# Designing an antibody against a sortase

An aspartate sits between isoleucines on a strand of the sortase from Amedibacillus dolichus, placing a negative charge in a hydrophobic stretch. This strand and its surroundings are the target site for an antibody Fv. All structures and binding effects described here are predicted by computation, and none has been measured in a laboratory.

Target sequence: MNVILHWKKGDLFYIHVLDEIYAYKVDQIDIILPDEISLYLQTEADKDWITLMTCMPYGVNTHRLLVRGERTL

Starting antibody: VH: QVQLVQSGAEVKKPGSSVKVSCKASGYPFIYFNIHWVRQAPGQGLEWIGVIRPLFDDIAYNQKFKGRATITADKSTSTAYMELSSLRSEDTAVYYCARTSVTTNPSQSMIRVWGQGTLVTVSS VL: QIQLTQSPSSLSASVGDRVTITCSASSSDYYVYWYQQKPGKAPKAWIYKNSILLSGVPSRFSGSGSGTDYTLTISSLQPEDFATYYCQQNDDYSWTFGGGTKVEIK

Predicted starting complex, target first:
Amino acid sequence: MNVILHWKKGDLFYIHVLDEIYAYKVDQIDIILPDEISLYLQTEADKDWITLMTCMPYGVNTHRLLVRGERTL
Amino acid sequence: QVQLVQSGAEVKKPGSSVKVSCKASGYPFIYFNIHWVRQAPGQGLEWIGVIRPLFDDIAYNQKFKGRATITADKSTSTAYMELSSLRSEDTAVYYCARTSVTTNPSQSMIRVWGQGTLVTVSS
Amino acid sequence: QIQLTQSPSSLSASVGDRVTITCSASSSDYYVYWYQQKPGKAPKAWIYKNSILLSGVPSRFSGSGSGTDYTLTISSLQPEDFATYYCQQNDDYSWTFGGGTKVEIK
Repeated sequence: MNVILHWKKGDLFYIHVLDEIYAYKVDQIDIILPDEISLYLQTEADKDWITLMTCMPYGVNTHRLLVRGERTL
Repeated sequence: QVQLVQSGAEVKKPGSSVKVSCKASGYPFIYFNIHWVRQAPGQGLEWIGVIRPLFDDIAYNQKFKGRATITADKSTSTAYMELSSLRSEDTAVYYCARTSVTTNPSQSMIRVWGQGTLVTVSS
Repeated sequence: QIQLTQSPSSLSASVGDRVTITCSASSSDYYVYWYQQKPGKAPKAWIYKNSILLSGVPSRFSGSGSGTDYTLTISSLQPEDFATYYCQQNDDYSWTFGGGTKVEIK
């Protein structure tokens, strides 16, 4: 496991919408270039996905880290 | 701008080896997987293998296991593919190509290709 | 491992024709990717995950399919579309290209 990735498949994250909390389980992690974003943020019918996006590496920001989760609870 | 620049054409005798280089520029080398793909004259594309510098691992097409050796030098951002025990049917253009790093590689695509290196094997 | 059969291996067509290329896969678990290659040049990424056109790909191109059967369609062939098209699938440690379909001018 590379030390610059603190996410792994199976991790949970939570999205708060008003009084509701929705859990998402990580199923895909990608390191991409900014011009690839639209390819990786495609939606699919019957899938409830949320993708978290941050710049990487810190301070240099040449890439985007995408952490995709699928709704679990 | 991301570029993959390959070493020049080579002419080789049967039974010898060739080592093709592929220098990546533009972005941190460890954020790319480097593939090797060849194409014999008038033929289709054939995947040889991939190196993943972030994970320090390599995978080969079974057809080339034992003859192909893929390596990388992170300090020079250069990948290499060496093919040994060359035969005339190894005459081809050899491409390096890159994909993004992903935990689900079945959902990745080659988007950047090197210019190709012609290797001619003749006696 | 994954096997991809493209058909036809070549075809001749005129400007303005509708062209359909097929790719049959031995596995239904993976997306199909398409590349365009012109003589003397490296392949170019063309269609992502069955049907998503890469930037700069003309809207006359479309991709479709599911299960084991996939197609690339050109609705009205243009002179710049004469090329060889390859389908591709992959998993973690196995990348396979179809045999290619050469589209030639009639």

Numbering is sequential along each chain, with no antibody scheme applied. Each design is compared with the reference, the best design so far.

## Aspartate in place of heavy-chain Thr102

Thr102, in CDR-H3, hydrogen-bonds to target Asp30. Is aspartate here harmful or helpful to the complex?

Prediction: Very harmful. No reliable binding pose emerges. Losing the hydroxyl that pairs with target Asp30 is the likely cause, perhaps compounded by repulsion between the acids.

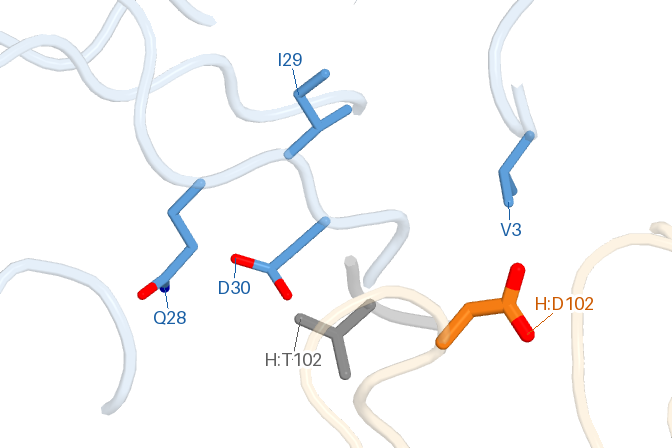
Aspartate (orange) in place of heavy-chain Thr102 (gray), with target Val3, Gln28, Ile29 and Asp30 (blue). Dashes in these pictures mark polar contacts in a single prediction; the text counts only contacts that most of the models share.

## Asparagine in place of heavy-chain Thr103

Thr103, in CDR-H3, lies against target Lys9 and Ile29, bonding to the Ile29 backbone through both its backbone and its side chain. Is asparagine harmful or helpful?

Prediction: Strongly harmful, apparently. The antibody can no longer be placed with confidence. Threonine's branched shape and short-reaching hydroxyl probably suit this strand pairing better than an amide does.

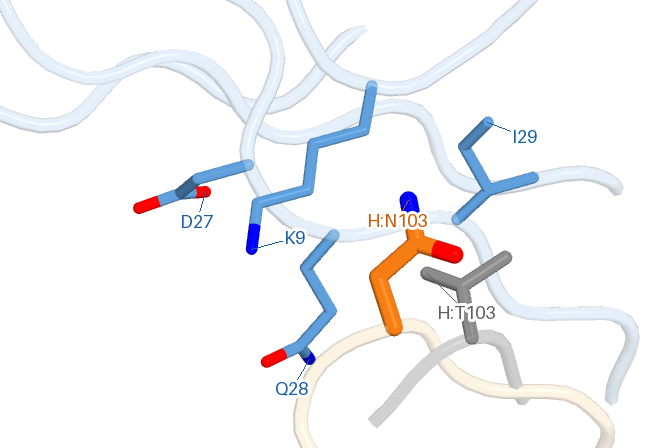
Asparagine in place of heavy-chain Thr103, with target Lys9, Asp27, Gln28 and Ile29.

## Tyrosine in place of heavy-chain Asn104

Asn104, in CDR-H3, touches and hydrogen-bonds to target Gln28. If you tried tyrosine, what outcome would you anticipate?

Prediction: A steep decline. The modelled pose becomes uncertain. A large ring may be unable to reproduce the close fit between two amides.

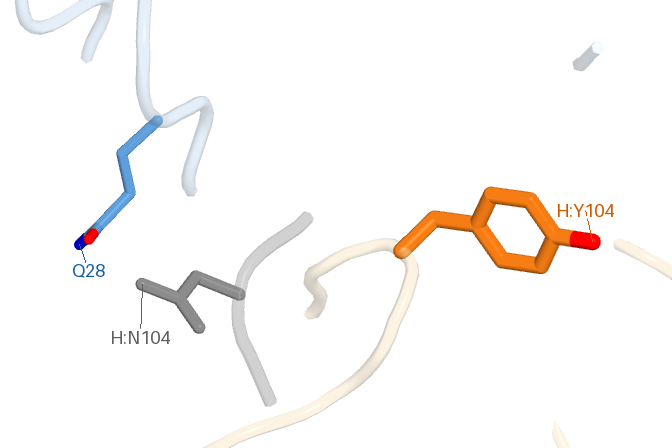
Tyrosine in place of heavy-chain Asn104, overlaid on the reference pose, with target Gln28.

## Tyrosine in place of heavy-chain Arg111

Arg111, in CDR-H3, forms salt bridges with Asp35 and Glu36 in a helical part of the target and touches nearby Leu39. What is the net effect of tyrosine?

Prediction: A large net loss in binding. No convincing complex forms, plausibly because neutral tyrosine cannot complement the acidic patch. The starting antibody remains the reference.

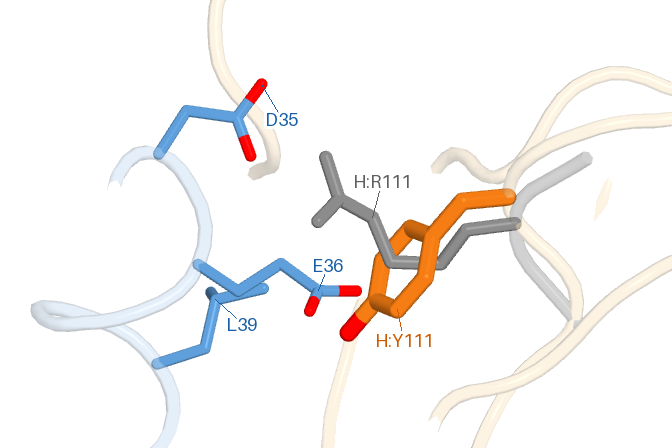
Tyrosine in place of heavy-chain Arg111, with target Asp35, Glu36 and Leu39.

## Serine in place of heavy-chain Phe29

Phe29, in CDR-H1, makes no lasting contact with the target. Should you expect serine to leave binding intact, or alter it?

Prediction: Alter it, for the better. Serine makes no lasting contact either, but heavy-chain Val2 and Arg98 now reach target Leu33, and heavy-chain Phe55 reaches target Met1. The benefit seems indirect, perhaps a resettling of the loops. This design becomes the reference.

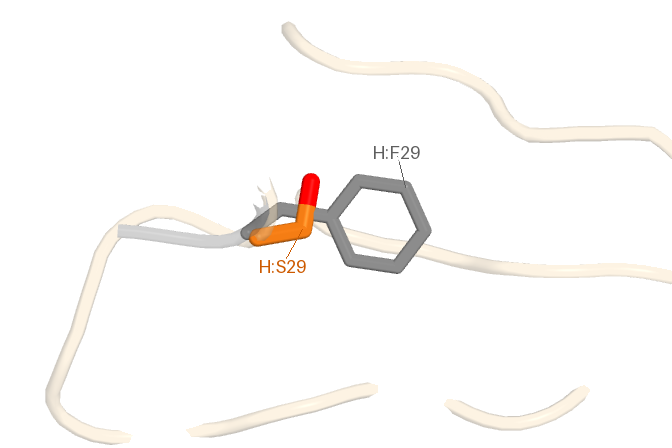
Serine in place of heavy-chain Phe29, with no target residue near enough to show.

## Histidine in place of heavy-chain Ser100

Ser100, in CDR-H3, rests against target Ile32 and hydrogen-bonds to target Glu36. With histidine here, would the antibody lose its grip?

Prediction: No, its grip would tighten. Histidine hydrogen-bonds to target Asp30 and Tyr40 and nestles against both, along with Ile31 and Ile32. Light-chain Tyr48 also meets target Tyr40. The polar ring's link between strand and helix apparently outweighs losing the recent contacts with target Leu33 and the bridge from heavy-chain Arg111 to target Asp35. The change is kept.

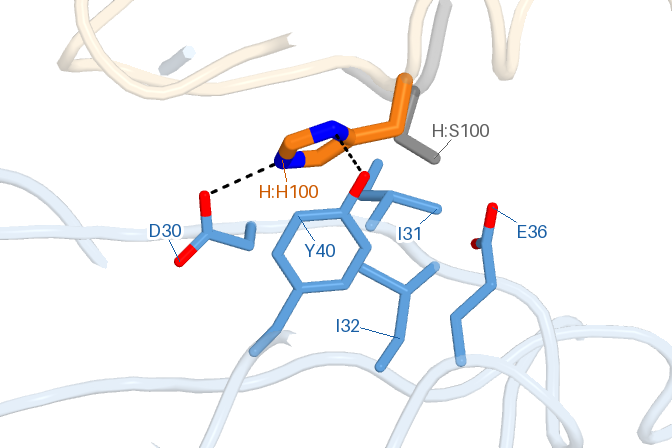
Histidine in place of heavy-chain Ser100, with target Asp30, Ile31, Ile32, Glu36 and Tyr40.

## Glutamate in place of heavy-chain Tyr31

Tyr31, in CDR-H1, sits against target Ile31, Met56, Pro57 and His63. Is glutamate harmful or helpful to the complex?

Prediction: Harmful. Glutamate holds none of these contacts. A charged side chain is probably a poor substitute for tyrosine on this largely nonpolar patch, and the change is dropped.

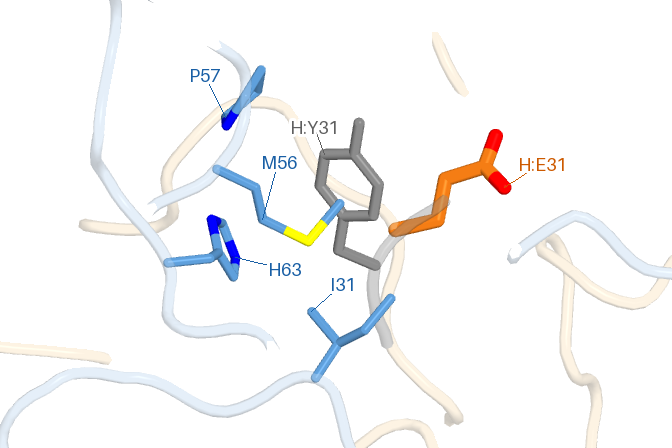
Glutamate in place of heavy-chain Tyr31, with target Ile31, Met56, Pro57 and His63.

## Glutamate in place of heavy-chain Phe32

Phe32, next along CDR-H1, has no consistent target contact. Is glutamate harmful or helpful here?

Prediction: Helpful, apparently. Glutamate hydrogen-bonds to target His63. Heavy-chain Thr103 gains contact with target Asn2 and Ile4, while heavy-chain Arg111 leaves target Leu39. The gain may owe more to removing phenylalanine than to the new bond. The reference now includes this change.

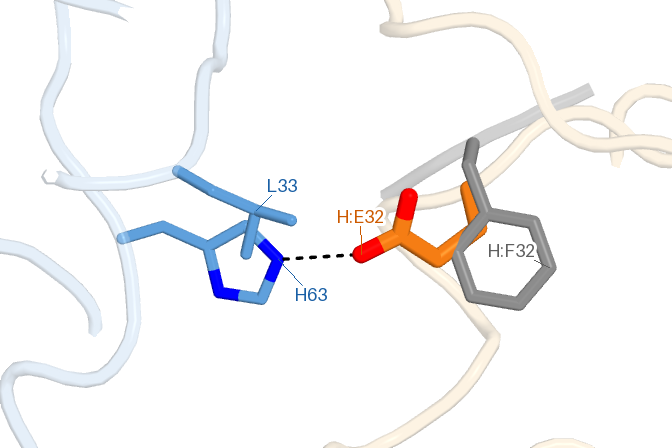
Glutamate in place of heavy-chain Phe32, with target Leu33 and His63.

## Isoleucine in place of heavy-chain Thr102

Thr102 still hydrogen-bonds to target Asp30. If you tried isoleucine, what would you anticipate for binding?

Prediction: A sharp decline. No dependable pose is found. Isoleucine keeps threonine's branching but, like aspartate, lacks its hydroxyl, which suggests that this group is what matters. Threonine stays.

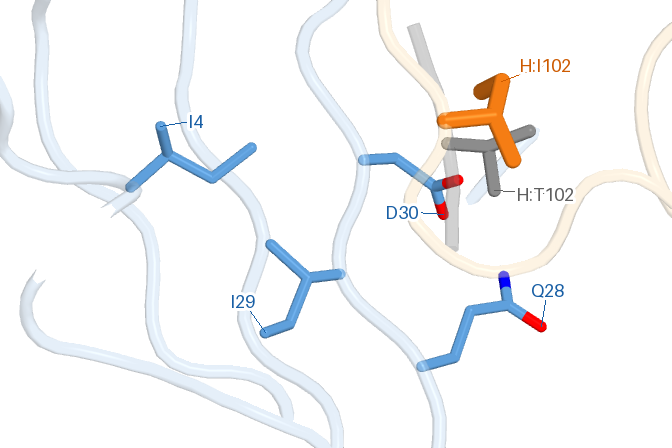
Isoleucine in place of heavy-chain Thr102, with target Ile4, Gln28, Ile29 and Asp30.

## Serine in place of heavy-chain Gln107

Gln107, in CDR-H3, only grazes target Gln28 and Tyr40. What is the net effect of serine on binding?

Prediction: Essentially none. Serine brushes the same residues, so this position probably contributes little. The reference stands.

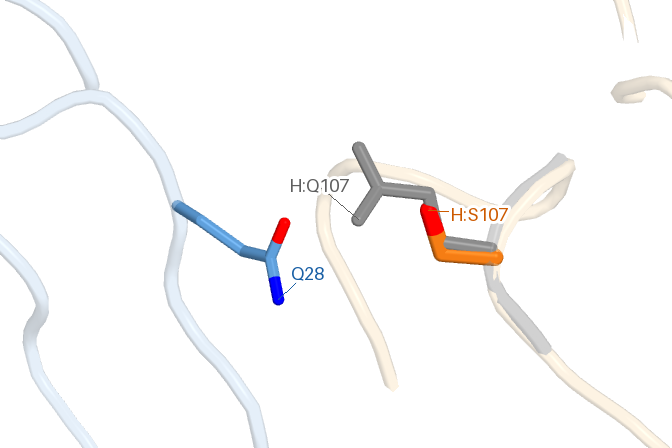
Serine in place of heavy-chain Gln107, with target Gln28.

## Arginine in place of light-chain Leu54

Leu54, in CDR-L2, leans on target Leu39. Should you expect arginine to leave binding intact, or alter it?

Prediction: Alter it, much for the worse. Arginine still touches target Leu39 and forms a salt bridge with target Glu36. However, heavy-chain Arg98 loses its own bridge to that glutamate, and heavy-chain His100 loses its bond to target Asp30 and its contact with target Ile31. The new charge may compete with CDR-H3 and unsettle it. Leucine is retained.

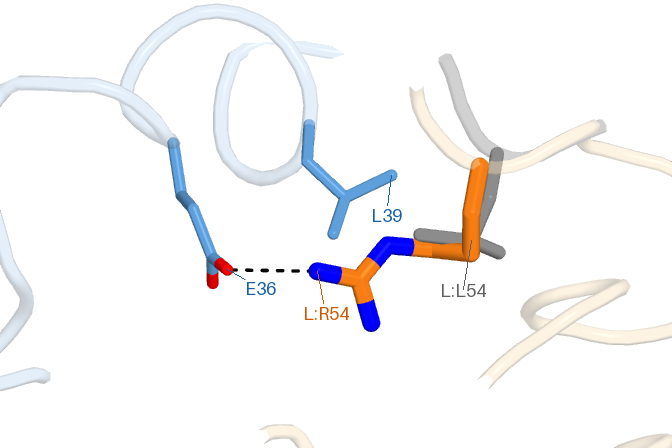
Arginine in place of light-chain Leu54, with target Glu36 and Leu39.

## Alanine in place of heavy-chain Glu32

Glu32 hydrogen-bonds to target His63. Would the alanine variant lose its grip?

Prediction: No, its grip stays about the same. The bond disappears, as does the bridge from heavy-chain Arg98 to target Glu36, while heavy-chain Arg111 regains target Leu39. The bond therefore looks dispensable, though the reference keeps glutamate.

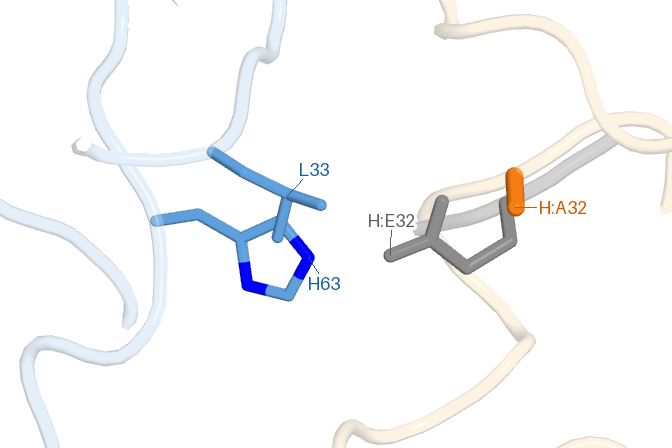
Alanine in place of heavy-chain Glu32, with target Leu33 and His63.

## Arginine in place of heavy-chain Glu32

This change reverses the charge of the side chain bonded to target His63. Is it harmful or helpful to the complex?

Prediction: Neither; it is roughly neutral. Arginine touches target Leu33 and bridges to target Glu36, which heavy-chain Arg98 releases. Heavy-chain Arg111 again meets target Leu39. Since acidic, small and basic residues fare alike, the earlier gain probably comes from removing phenylalanine. Glutamate stays.

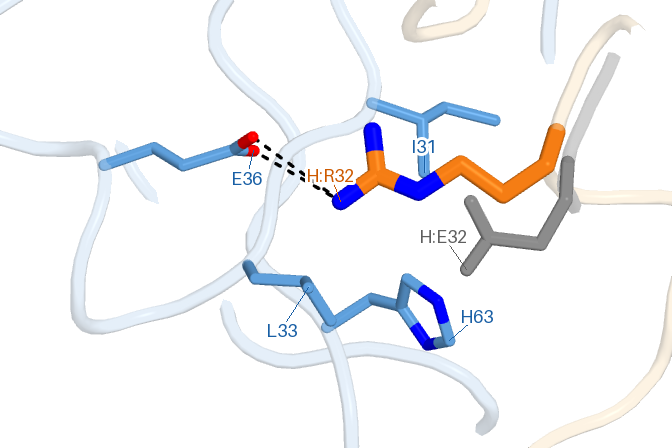
Arginine in place of heavy-chain Glu32, with target Ile31, Leu33, Glu36 and His63.

## Isoleucine in place of heavy-chain Tyr31

Tyr31 covers target Ile31, Met56, Pro57 and His63. Is isoleucine harmful or helpful?

Prediction: Harmful, apparently. Isoleucine reaches only target Pro57 and His63. Heavy-chain Thr103 loses target Asn2 and Ile4, while heavy-chain Leu54 picks up the latter. Hydrophobic character alone seems insufficient, and tyrosine is retained.

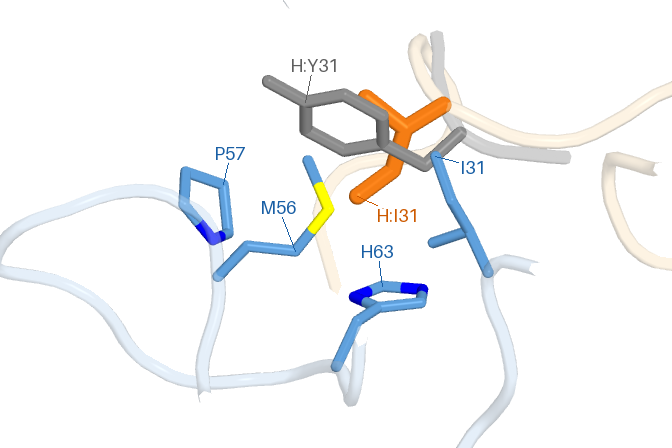
Isoleucine in place of heavy-chain Tyr31, with target Ile31, Met56, Pro57 and His63.

## Phenylalanine in place of heavy-chain Tyr31

This change removes only the hydroxyl from the ring covering that same patch. What outcome would you anticipate?

Prediction: A decline. Phenylalanine keeps all of tyrosine's partners, so its own contacts do not explain the loss. Heavy-chain Thr103 again loses target Asn2 and Ile4, while heavy-chain Leu54 gains target Met1 and Ile4. The hydroxyl may help position the loops. The reference is unchanged.

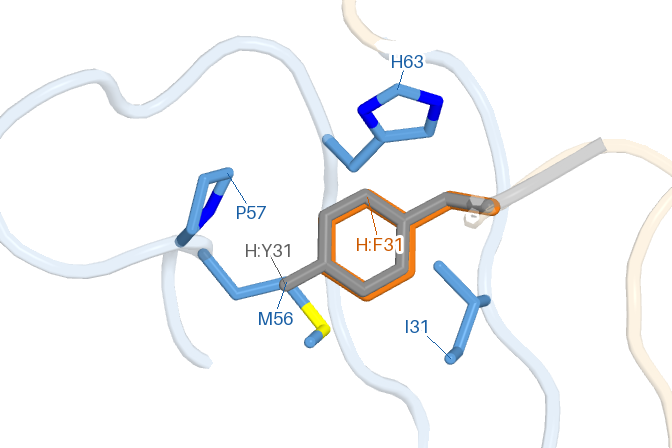
Phenylalanine in place of heavy-chain Tyr31, with target Ile31, Met56, Pro57 and His63.

## Threonine in place of heavy-chain Val101

Val101, in CDR-H3, lies against target Ile31, and their backbones hydrogen-bond. What is the net effect of threonine?

Prediction: No appreciable effect on binding. Threonine preserves both interactions and also touches target Ile4. Its similar shape probably maintains the strand pairing. Valine stays in the reference.

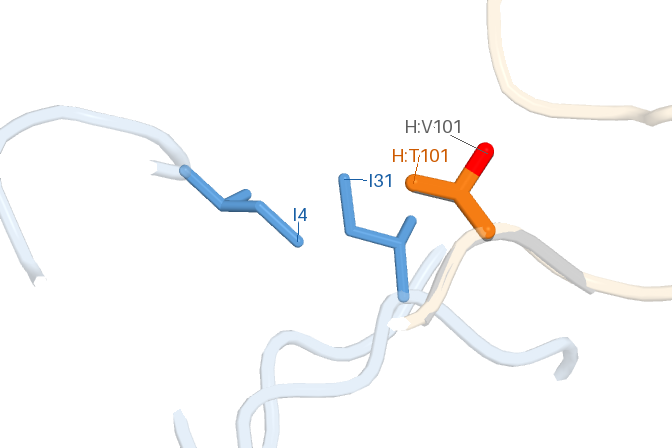
Threonine in place of heavy-chain Val101, with target Ile4 and Ile31.

## Threonine in place of heavy-chain Gln107

Gln107 makes only glancing contact with target Gln28 and Tyr40. Should you expect threonine to leave binding intact, or alter it?

Prediction: Leave it essentially intact. Like serine, threonine skims the same residues, consistent with a peripheral position. The change is not carried forward.

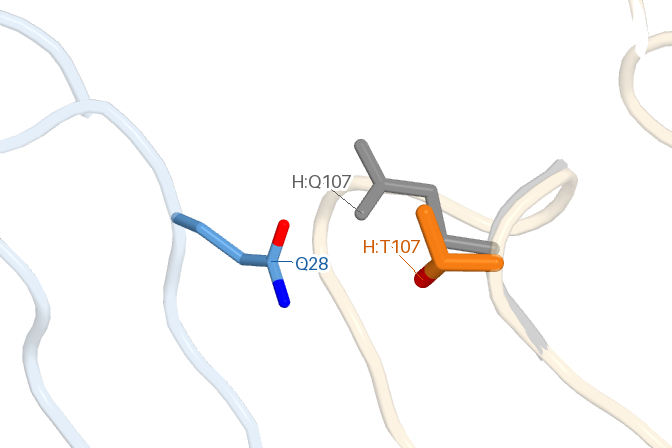
Threonine in place of heavy-chain Gln107, with target Gln28.

## What this target wants from a binder

The best design carries three heavy-chain changes: serine in place of Phe29, glutamate in place of Phe32 and histidine in place of Ser100. It is predicted to bind far better than the starting antibody, with a confidently modelled interface.

Final antibody: VH: QVQLVQSGAEVKKPGSSVKVSCKASGYPSIYENIHWVRQAPGQGLEWIGVIRPLFDDIAYNQKFKGRATITADKSTSTAYMELSSLRSEDTAVYYCARTHVTTNPSQSMIRVWGQGTLVTVSS VL: QIQLTQSPSSLSASVGDRVTITCSASSSDYYVYWYQQKPGKAPKAWIYKNSILLSGVPSRFSGSGSGTDYTLTISSLQPEDFATYYCQQNDDYSWTFGGGTKVEIK

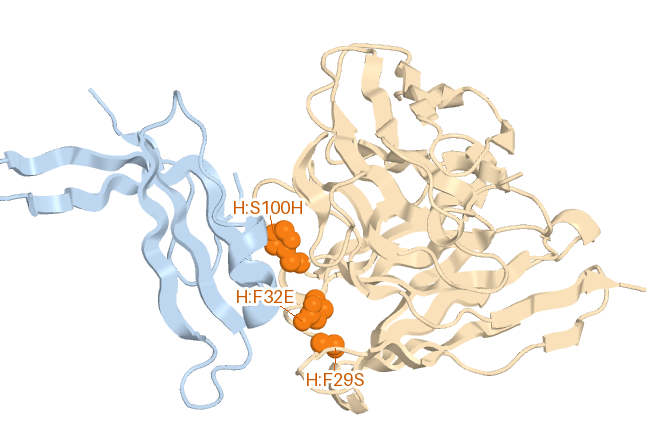
The final complex, with the target pale blue, the antibody pale orange and the changed side chains as orange spheres.

The predictions favor a CDR-H3 that pairs its backbone with target Ile29 and Ile31. Along the heavy chain, that means histidine at 100 to link target Asp30 and Tyr40, a small branched residue at 101, threonines with their hydroxyls at 102 and 103, and a compact amide at 104. Around this core, they favor heavy-chain Arg111 beside target Glu36, heavy-chain Tyr31 over target Met56 and Pro57, and nonpolar light-chain Leu54 against target Leu39.

Heavy-chain positions 32 and 107 tolerate several side chains, though the predictions favor replacing phenylalanine at 32 and at 29. They argue against disturbing the hydrogen bonds of heavy-chain residues 102 to 104, exchanging heavy-chain Arg111 for a neutral ring, replacing heavy-chain Tyr31 even conservatively, or adding a light-chain arginine that competes for an acid CDR-H3 already engages.